Researcher: The target is NAC domain-containing protein 96-like, from Pistacia vera.

Target sequence: MNQEVAVGVRFRPTDEELITYYLYMKMSGLEFPLPIVREVDIRNYNPWELPEQSILEDDQVWYFFSTPSKKYANSKQMARTTSEGTGYWKITGRDREVKNKRSGEVIGIKKTLVFYEGRNPDTVRTSWVMNEFHSINAASSQAYLSFFLIYYFN

Starting binder: MFSLDDLSDEELAELRAMAREYLSSSENPTDEQIDVFIRAFAIQFSGLPPDEKVRVMREELERFLQ

Backbone model:
């Protein structure tokens, strides 16, 4: 808002960069002097509401930090229902390993989720996709301090 | 991808000193924290030529240092 997007900001980090630098900064409690990634609770928003929450304007891709609540820490729930009950995020496909290119070490996990709109049994798969990133070294209580990449196709 | 090897030794030393001052506002940073900070901050300016990256990073750090 008050930051000039024209200050040469083109934010397209790799998966490795997100985990190694951005998630590490956040987990360490370090703050950026020019914050361009906002922290939100993804569950408080339908996906079409998230673009306006993003500090960086974009037509397709938006980045957020999200800290999972303790309420879900003891749940094995694969779906993440939005607070308004209009739909939910569902994990799809296999978890993907993210590796350090130099060492080949696994540094994190990438999960892909798709938003489904409506209520059972009348749900519809949408074109909203989220990639959720987790550090391999996070303690279980902090395993959900995650970097979210949300995008829309079509 | 941004690489610190693209910066001169003088440019890198200046950025590290400014980053150390910025991060010290709450706790004394480790060298690792300083390096991660610089890399994370530089990623935000990936679209700029190297000399412009340094200028913009310096200007933004100076603004927050006062």
């Amino acid at each position: 808002m008050n930051q000039e997007v024209a200050v040469g900001v083109r934010f397209r980090p790799t998966d490795e960069e997100l985990i190694t630098y951005y998630l590490y900064m956040k987990m360490s409690g370090l703050e950026f002097p020019l914050p361009i990634v906002r922290e939100v609770d993804i569950r408080n928003y339908n996906p079409w509401e998230l673009p306006e929450q993003s500090i960086l304007e974009d037509d397709q891709v938006w980045y957020f930090f999200s800290t999972p609540s303790k309420k879900y820490a003891n749940s094995k729930q694969m779906a993440r229902t939005t607070s308004e009950g209009t739909g939910y995020w569902k994990i799809t496909g296999r978890d993907r390993e993210v590796k350090n290119k130099r060492s080949g070490e696994v540094i994190g996990i990438k999960k892909t989720l798709v938003f489904y709109e409506g209520r059972n049994p009348d749900t519809v798969r949408t074109s909203w996709v989220m990639n959720e990133f987790h550090s391999i070294n996070a303690a279980s209580s902090q395993a959900y301090l995650s970097f979210f990449l949300i995008y829309y196709f079509n | 991808m941004f690489s610190l090897d693209d910066l001169s030794d003088e440019e890198l030393a200046e950025l590290r000193a400014m980053a150390r001052e910025y991060l010290s506002s709450s706790e004394n940073p480790t060298d690792e924290q300083i390096d991660v900070f610089i890399r994370a901050f530089a990623i935000q300016f990936s679209g700029l030529p190297p000399d412009e990256k340094v200028r913009v990073m310096r200007e933004e750090l100076e603004r927050f240092l006062q």

All structures and binding effects discussed here are computed, not measured.

What happens to the binder with A40F and L48V?

Modeller: This mutant is predicted to be deleterious, and the starting design stays. Binder Ala40, in helix 2, sits against target Tyr21, Tyr22 and Phe32, while loop residue Leu48 touches target Gly8. The mutant cannot be placed reliably on the target. Phenylalanine may be too bulky for the alanine's spot, but either substitution could be responsible.

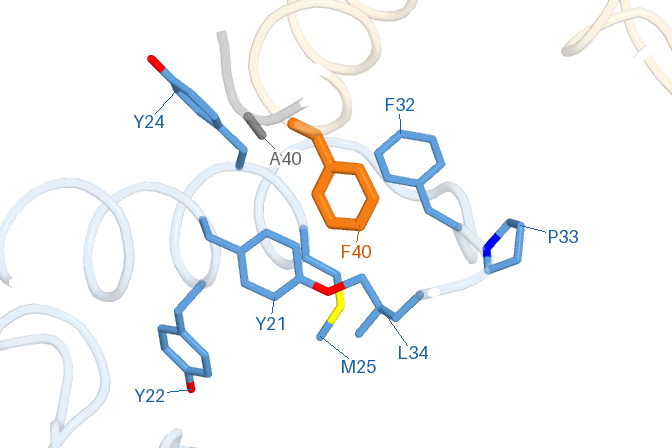
A40F beside target Tyr21, Tyr22 and Phe32, with the old side chain gray, the new one orange and target residues blue. Dashes in these pictures mark polar contacts in a single prediction; only those that persist from model to model count as bonds in the text.

Researcher: What about F37V with E60F?

Modeller: The pair is expected to reduce affinity, so neither is kept. Binder Phe37 in helix 2 covers target Met25 and Pro33, and Glu60 in helix 3 lies against target Leu34. Valine would offer less nonpolar surface and phenylalanine would add bulk, but with no dependable pose these explanations remain guesses.

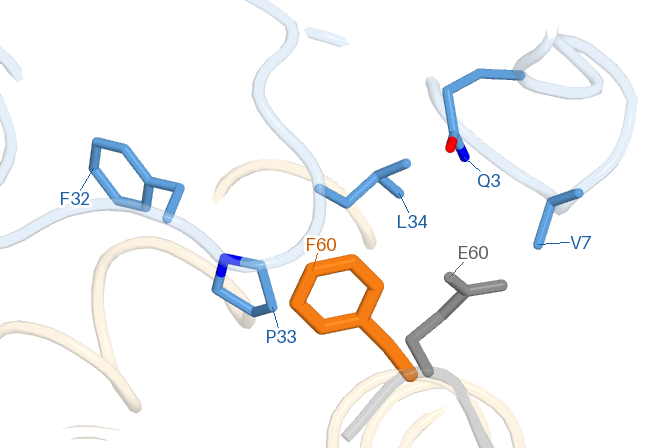
E60F laid onto the earlier design's pose, near target Phe32, Pro33 and Leu34.

Researcher: And E60T together with F64A?

Modeller: They are predicted to stabilize the complex, making this the best design so far. In helix 3, Thr60 rests on target Pro33, where the glutamate met Leu34. Ala64 only grazes the Pro33 that phenylalanine covered, and binder Tyr22 gains contact with target Glu31. Smaller side chains and one less charge may suit this nonpolar loop, though the credit cannot be divided.

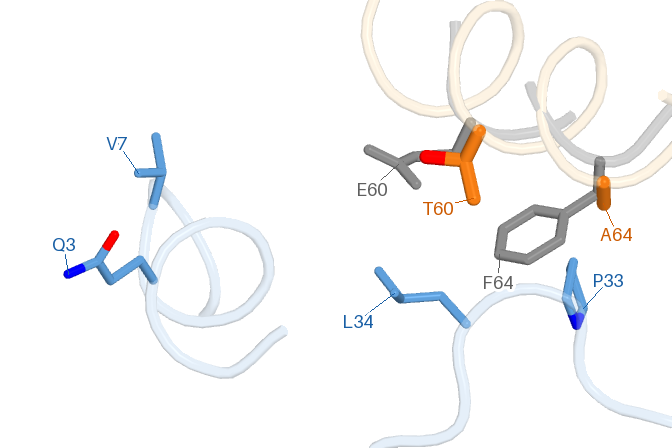
E60T and F64A near target Pro33 and Leu34.

Researcher: Building on that, what do L23Q and A40L do?

Modeller: By the model, this mutant is much less likely to bind, and it is dropped. Binder Leu23 in helix 1 touches target Leu30, and Ala40 nestles against target Tyr21 and Tyr22, with a backbone hydrogen bond to the latter. No trustworthy pose emerges. Glutamine may spoil a hydrophobic contact, leucine may crowd the tyrosines, or both.

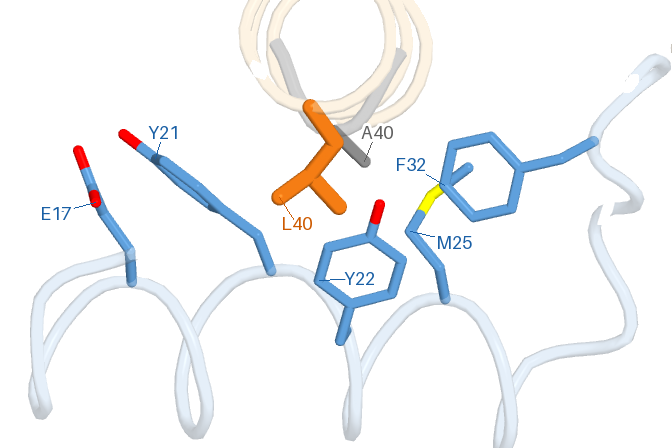
A40L beside target Tyr21, Tyr22, Met25 and Phe32.

Researcher: How does L48M fare alone?

Modeller: It is predicted to be neutral and is not carried forward. This binder loop residue trades contact with target Gly8 for Ala6 and Val9. One flexible nonpolar side chain seems to serve about as well as another here.

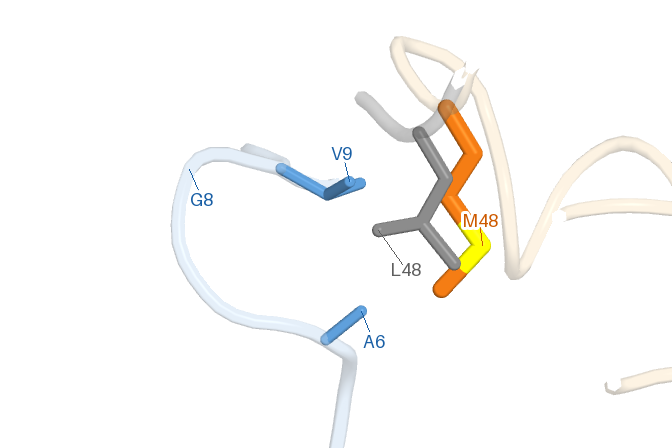
L48M near target Ala6, Gly8 and Val9.

Researcher: What comes of F45I and R63Y?

Modeller: The prediction is a destabilized complex, so both are left behind. Binder Phe45 in helix 2 spans target Val9 and Leu34, whereas isoleucine just brushes Leu34. Position 63 in helix 3 has no lasting target contact with either residue. Other contacts shift both ways, including Ala40 losing target Tyr21. The shorter reach at 45 is a plausible cause, though it is not isolated.

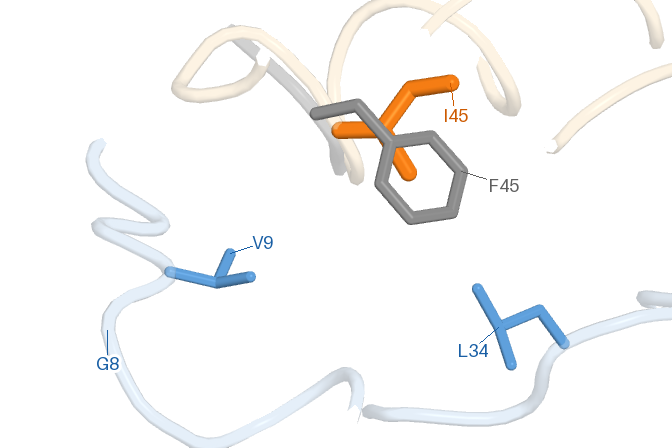
F45I near target Gly8, Val9 and Leu34.

Researcher: Suppose the binder takes A40W and Q44Y.

Modeller: Affinity is expected to fall, and the best design so far stands. Trp40 spreads beyond target Tyr21 and Tyr22 to Phe11, Pro13, Met25, Phe32 and Ile36, but lacks alanine's backbone hydrogen bond. Tyr44, a turn along helix 2, gains target Val9 and Phe32 while giving up glutamine's hydrogen bonds to target Tyr22 and the Leu34 backbone. Binder Phe37 also loses target Met25, and Ile43 loses target Phe11. The large rings may gain their contacts by displacing their neighbours.

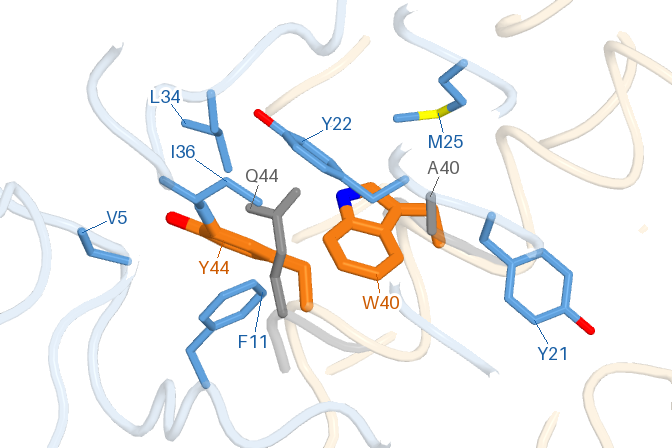
A40W and Q44Y among target Phe11, Tyr21, Tyr22, Met25, Leu34 and Ile36.

Researcher: Does D51E change anything?

Modeller: Predicted affinity is essentially unchanged, so Asp51 stays. Neither acid at this position in binder helix 3 engages the target consistently, and the charge is the same.

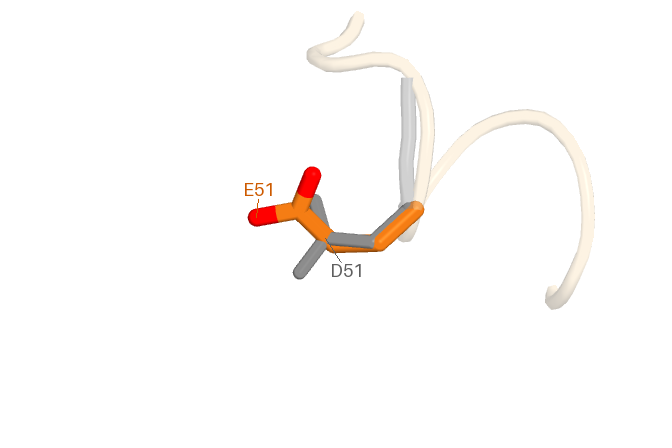
D51E, with no target residue close enough to be drawn.

Researcher: What is the effect of Y22F with T60D?

Modeller: That combination is predicted to be deleterious and is set aside. Binder Phe22 in helix 1 still lies along target Glu31 and Pro33 and adds Phe32, but has no hydroxyl to bond with the Glu31 backbone. Asp60 leaves target Pro33 and only skims Ala6 and Leu34. The missing hydroxyl could matter, as could returning a charge to a nonpolar surface.

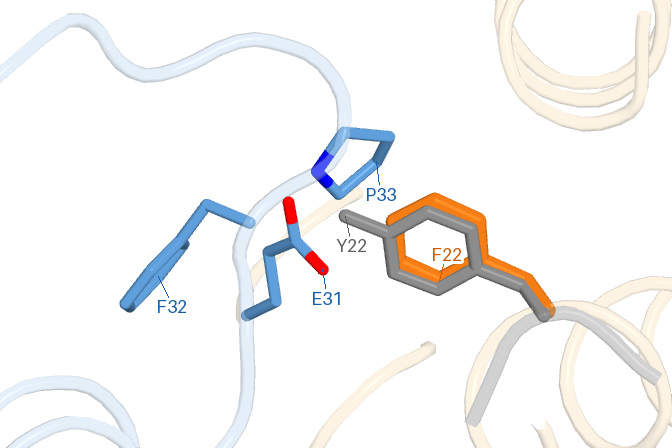
Y22F beside target Glu31, Phe32 and Pro33.

Researcher: And Y22R with F37W?

Modeller: The model makes this mutant less likely to bind, so it is not adopted. Binder Arg22 forms a salt bridge with target Glu31 but gives up tyrosine's backbone bond and its contact with Pro33. Trp37 keeps target Met25 and Pro33 and adds a hydrogen bond to the Glu31 backbone. Meanwhile binder Ala40 loses target Tyr21, and Leu61 loses Pro33. The new polar interactions apparently do not repay the lost packing.

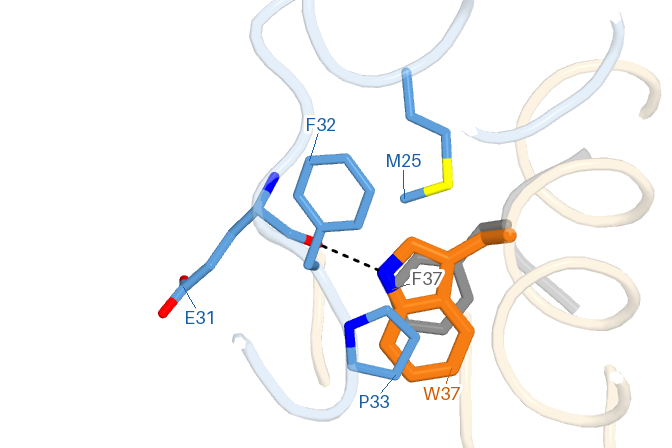
F37W beside target Met25, Glu31, Phe32 and Pro33.

Researcher: What do F41L and I43V do?

Modeller: Together they are expected to enhance affinity, and this becomes the best design so far. Both are in binder helix 2. Leu41 keeps only a glancing contact with target Pro33, while Val43 retains isoleucine's partners, target Phe11, Glu17, Tyr21 and Tyr22, and adds Pro13. Binder Met1 reaches target Glu16 and Tyr21, and Glu32 reaches target Tyr24, although Ala40 and Leu61 lose contacts. Trimming may let the helix settle more comfortably, but neither substitution is seen alone.

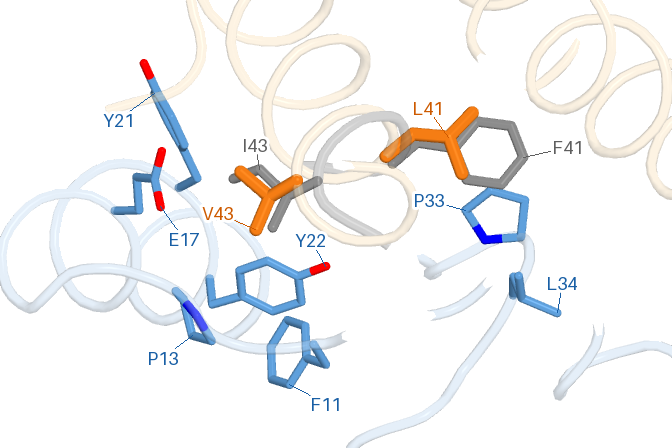
F41L and I43V with target Phe11, Pro13, Tyr21, Tyr22 and Pro33.

Researcher: From there, how about Q33F and L61I?

Modeller: They are predicted to destabilize the complex severely and are discarded. Binder Gln33 in helix 2 lies against target Tyr24 and Leu30, and phenylalanine adds Met25 and Ser28. In helix 3, Ile61 loses leucine's faint contact with target Pro33. Binder Tyr22, Glu32 and Val43 lose target Glu31, Tyr24 and Tyr21, respectively. The ring may nudge the binder out of position, or the beta-branched isoleucine may disturb its helix.

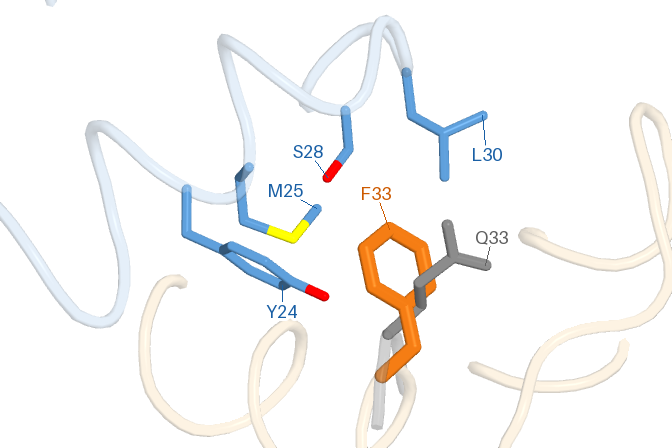
Q33F among target Tyr24, Met25, Ser28 and Leu30.

Researcher: What follows from E32N and A64Q?

Modeller: A large drop in affinity is expected, so neither stays. Binder Asn32 in helix 2 hydrogen-bonds to target Tyr24, which glutamate simply leaned on. Gln64 fits against target Pro33 and bonds to its backbone, and binder Ser46 gains a bond to the target Arg10 backbone. Binder Phe2 loses its backbone bond to target Glu17, and Gln33 loses Tyr24. These exchanges do not readily explain so large a drop.

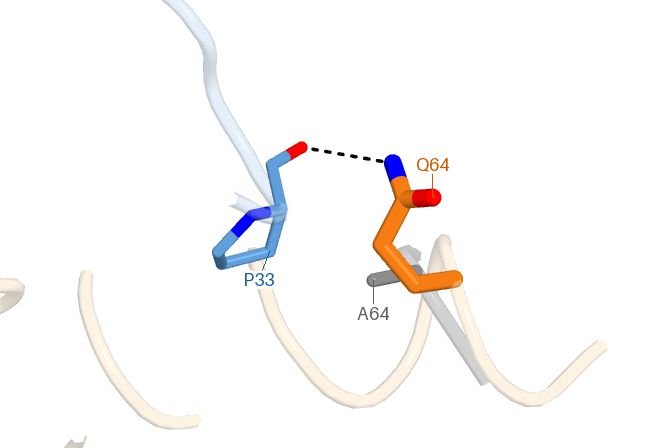
A64Q beside target Pro33.

Researcher: What does Q44V do by itself?

Modeller: It is predicted to be beneficial, giving the new best design so far. Binder Gln44 hydrogen-bonds to target Tyr22 and the Leu34 backbone, and touches Phe11 and Ile36. Valine gives up those bonds and a backbone bond to target Arg10, and sits among target Val9, Phe11, Phe32 and Leu34. Binder Phe37, Ala40 and Leu41 all gain target Phe32, while Glu32 and Val43 slip from target Tyr24 and Glu17. This hydrophobic patch seems to prefer a compact nonpolar residue, which would also fit the poorer prediction for the mutant carrying Tyr44.

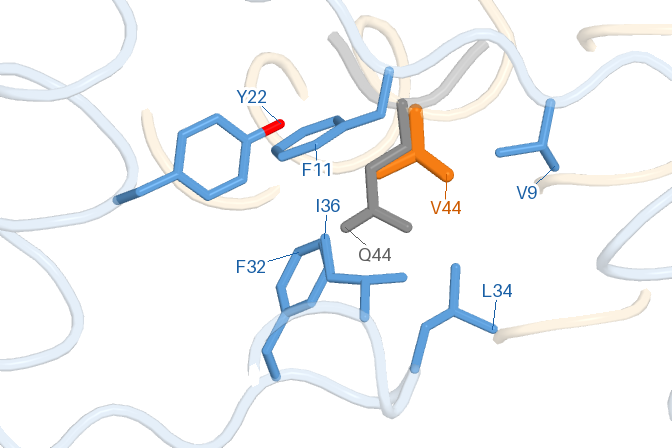
Q44V among target Val9, Phe11, Tyr22, Phe32, Leu34 and Ile36.

Researcher: With that in place, what about E32R?

Modeller: The model finds binding about equally likely, and Glu32 is retained. Arginine lies more fully against target Tyr24, which glutamate hardly reaches, while binder Val44 loses target Phe11. Reversing the charge here seems to matter little.

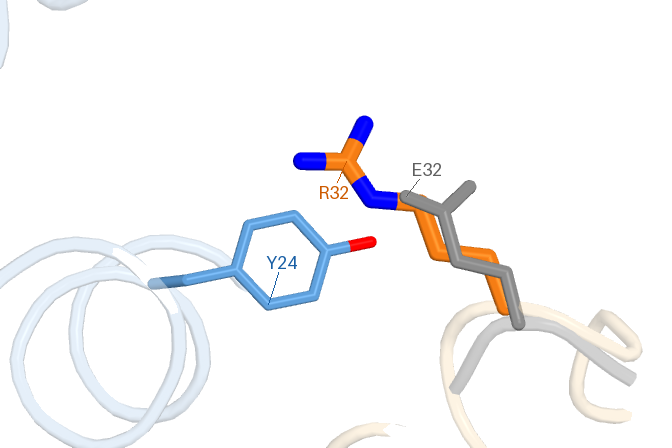
E32R beside target Tyr24.

Researcher: And E32D?

Modeller: This is predicted to be neutral too, and is not taken up. The shorter aspartate has no persistent target contact, so binder position 32 appears peripheral. That hints that the earlier E32N and A64Q loss owes more to Gln64, though asparagine is never seen alone.

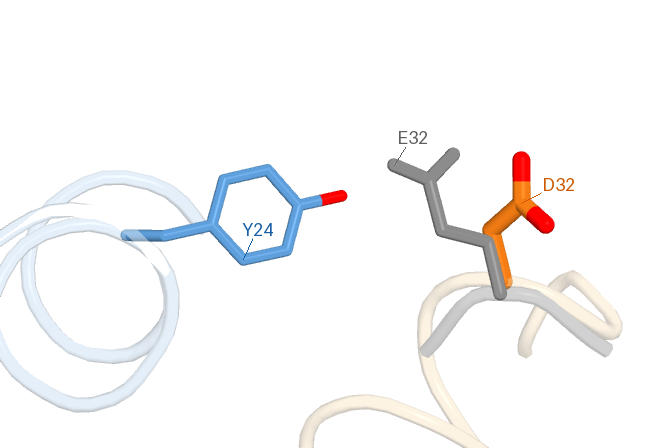
E32D near target Tyr24.

Researcher: What happens with V43F?

Modeller: It is predicted to be strongly deleterious, and valine stays. Binder Val43 fits against target Pro13, Tyr21 and Tyr22. Phenylalanine reaches target Phe11, Arg12 and Glu17 but leaves Tyr21, and binder Val44 loses Phe11. Binder Phe2 gains target Tyr21 and binder Tyr22 bonds to the target Glu31 backbone, apparently without compensating. A site that accepts isoleucine and valine is probably too tight for a ring.

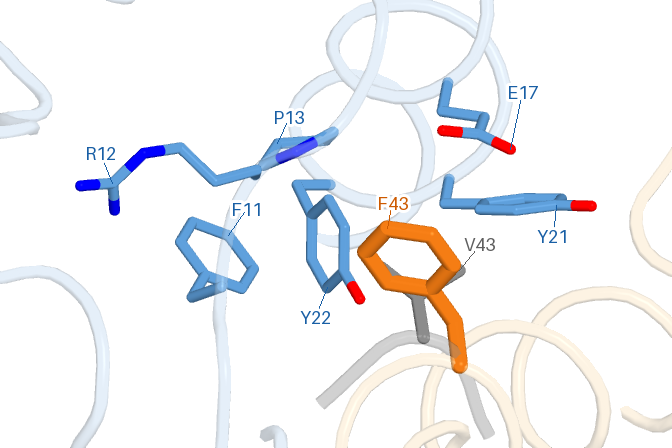
V43F among target Phe11, Arg12, Pro13, Glu17, Tyr21 and Tyr22.

Researcher: Which design is best overall?

Modeller: The one carrying F41L, I43V, Q44V, E60T and F64A. It is predicted to be much more likely to bind than the starting design, and its interface is modelled with confidence.

Final binder: MFSLDDLSDEELAELRAMAREYLSSSENPTDEQIDVFIRALAVVFSGLPPDEKVRVMRETLERALQ

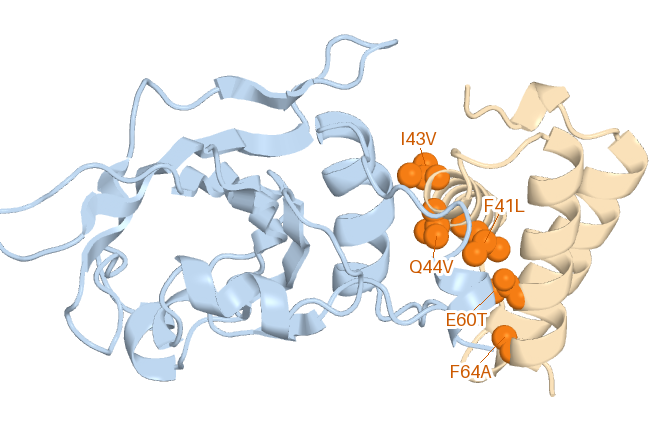
The whole final complex, with the target pale blue, the binder pale orange and the side chains that differ from the start as orange spheres.

Researcher: So what does this target want from a binder?

Modeller: The predictions favor a largely nonpolar face on binder helix 2, with small residues at its centre: Ala40 against target Tyr21, Tyr22, Met25 and Phe32, Val43 by Pro13 and the same tyrosines, and Val44 among Val9, Phe11, Phe32 and Leu34. Around them, binder Val36, Phe37, Leu41 and Phe45 supply hydrophobic cover, while Gln33 and Arg39 lie along target Tyr24 and Tyr21. From helix 1, binder Tyr22 and Leu23 meet the target loop from Leu30 to Pro33, and small, uncharged Thr60 and Ala64 are favored in helix 3. Binder positions 32, 48 and 51 tolerate the single substitutions tried.

The predictions argue most clearly against a ring at binder position 43. From paired substitutions, they also suggest avoiding bulk at 33, 40, 44 and 64, an acid or ring at 60, and replacement of the aromatics at 22, 37 and 45. Extra contacts or hydrogen bonds do not reliably improve predicted binding here; a close nonpolar fit appears to count for more.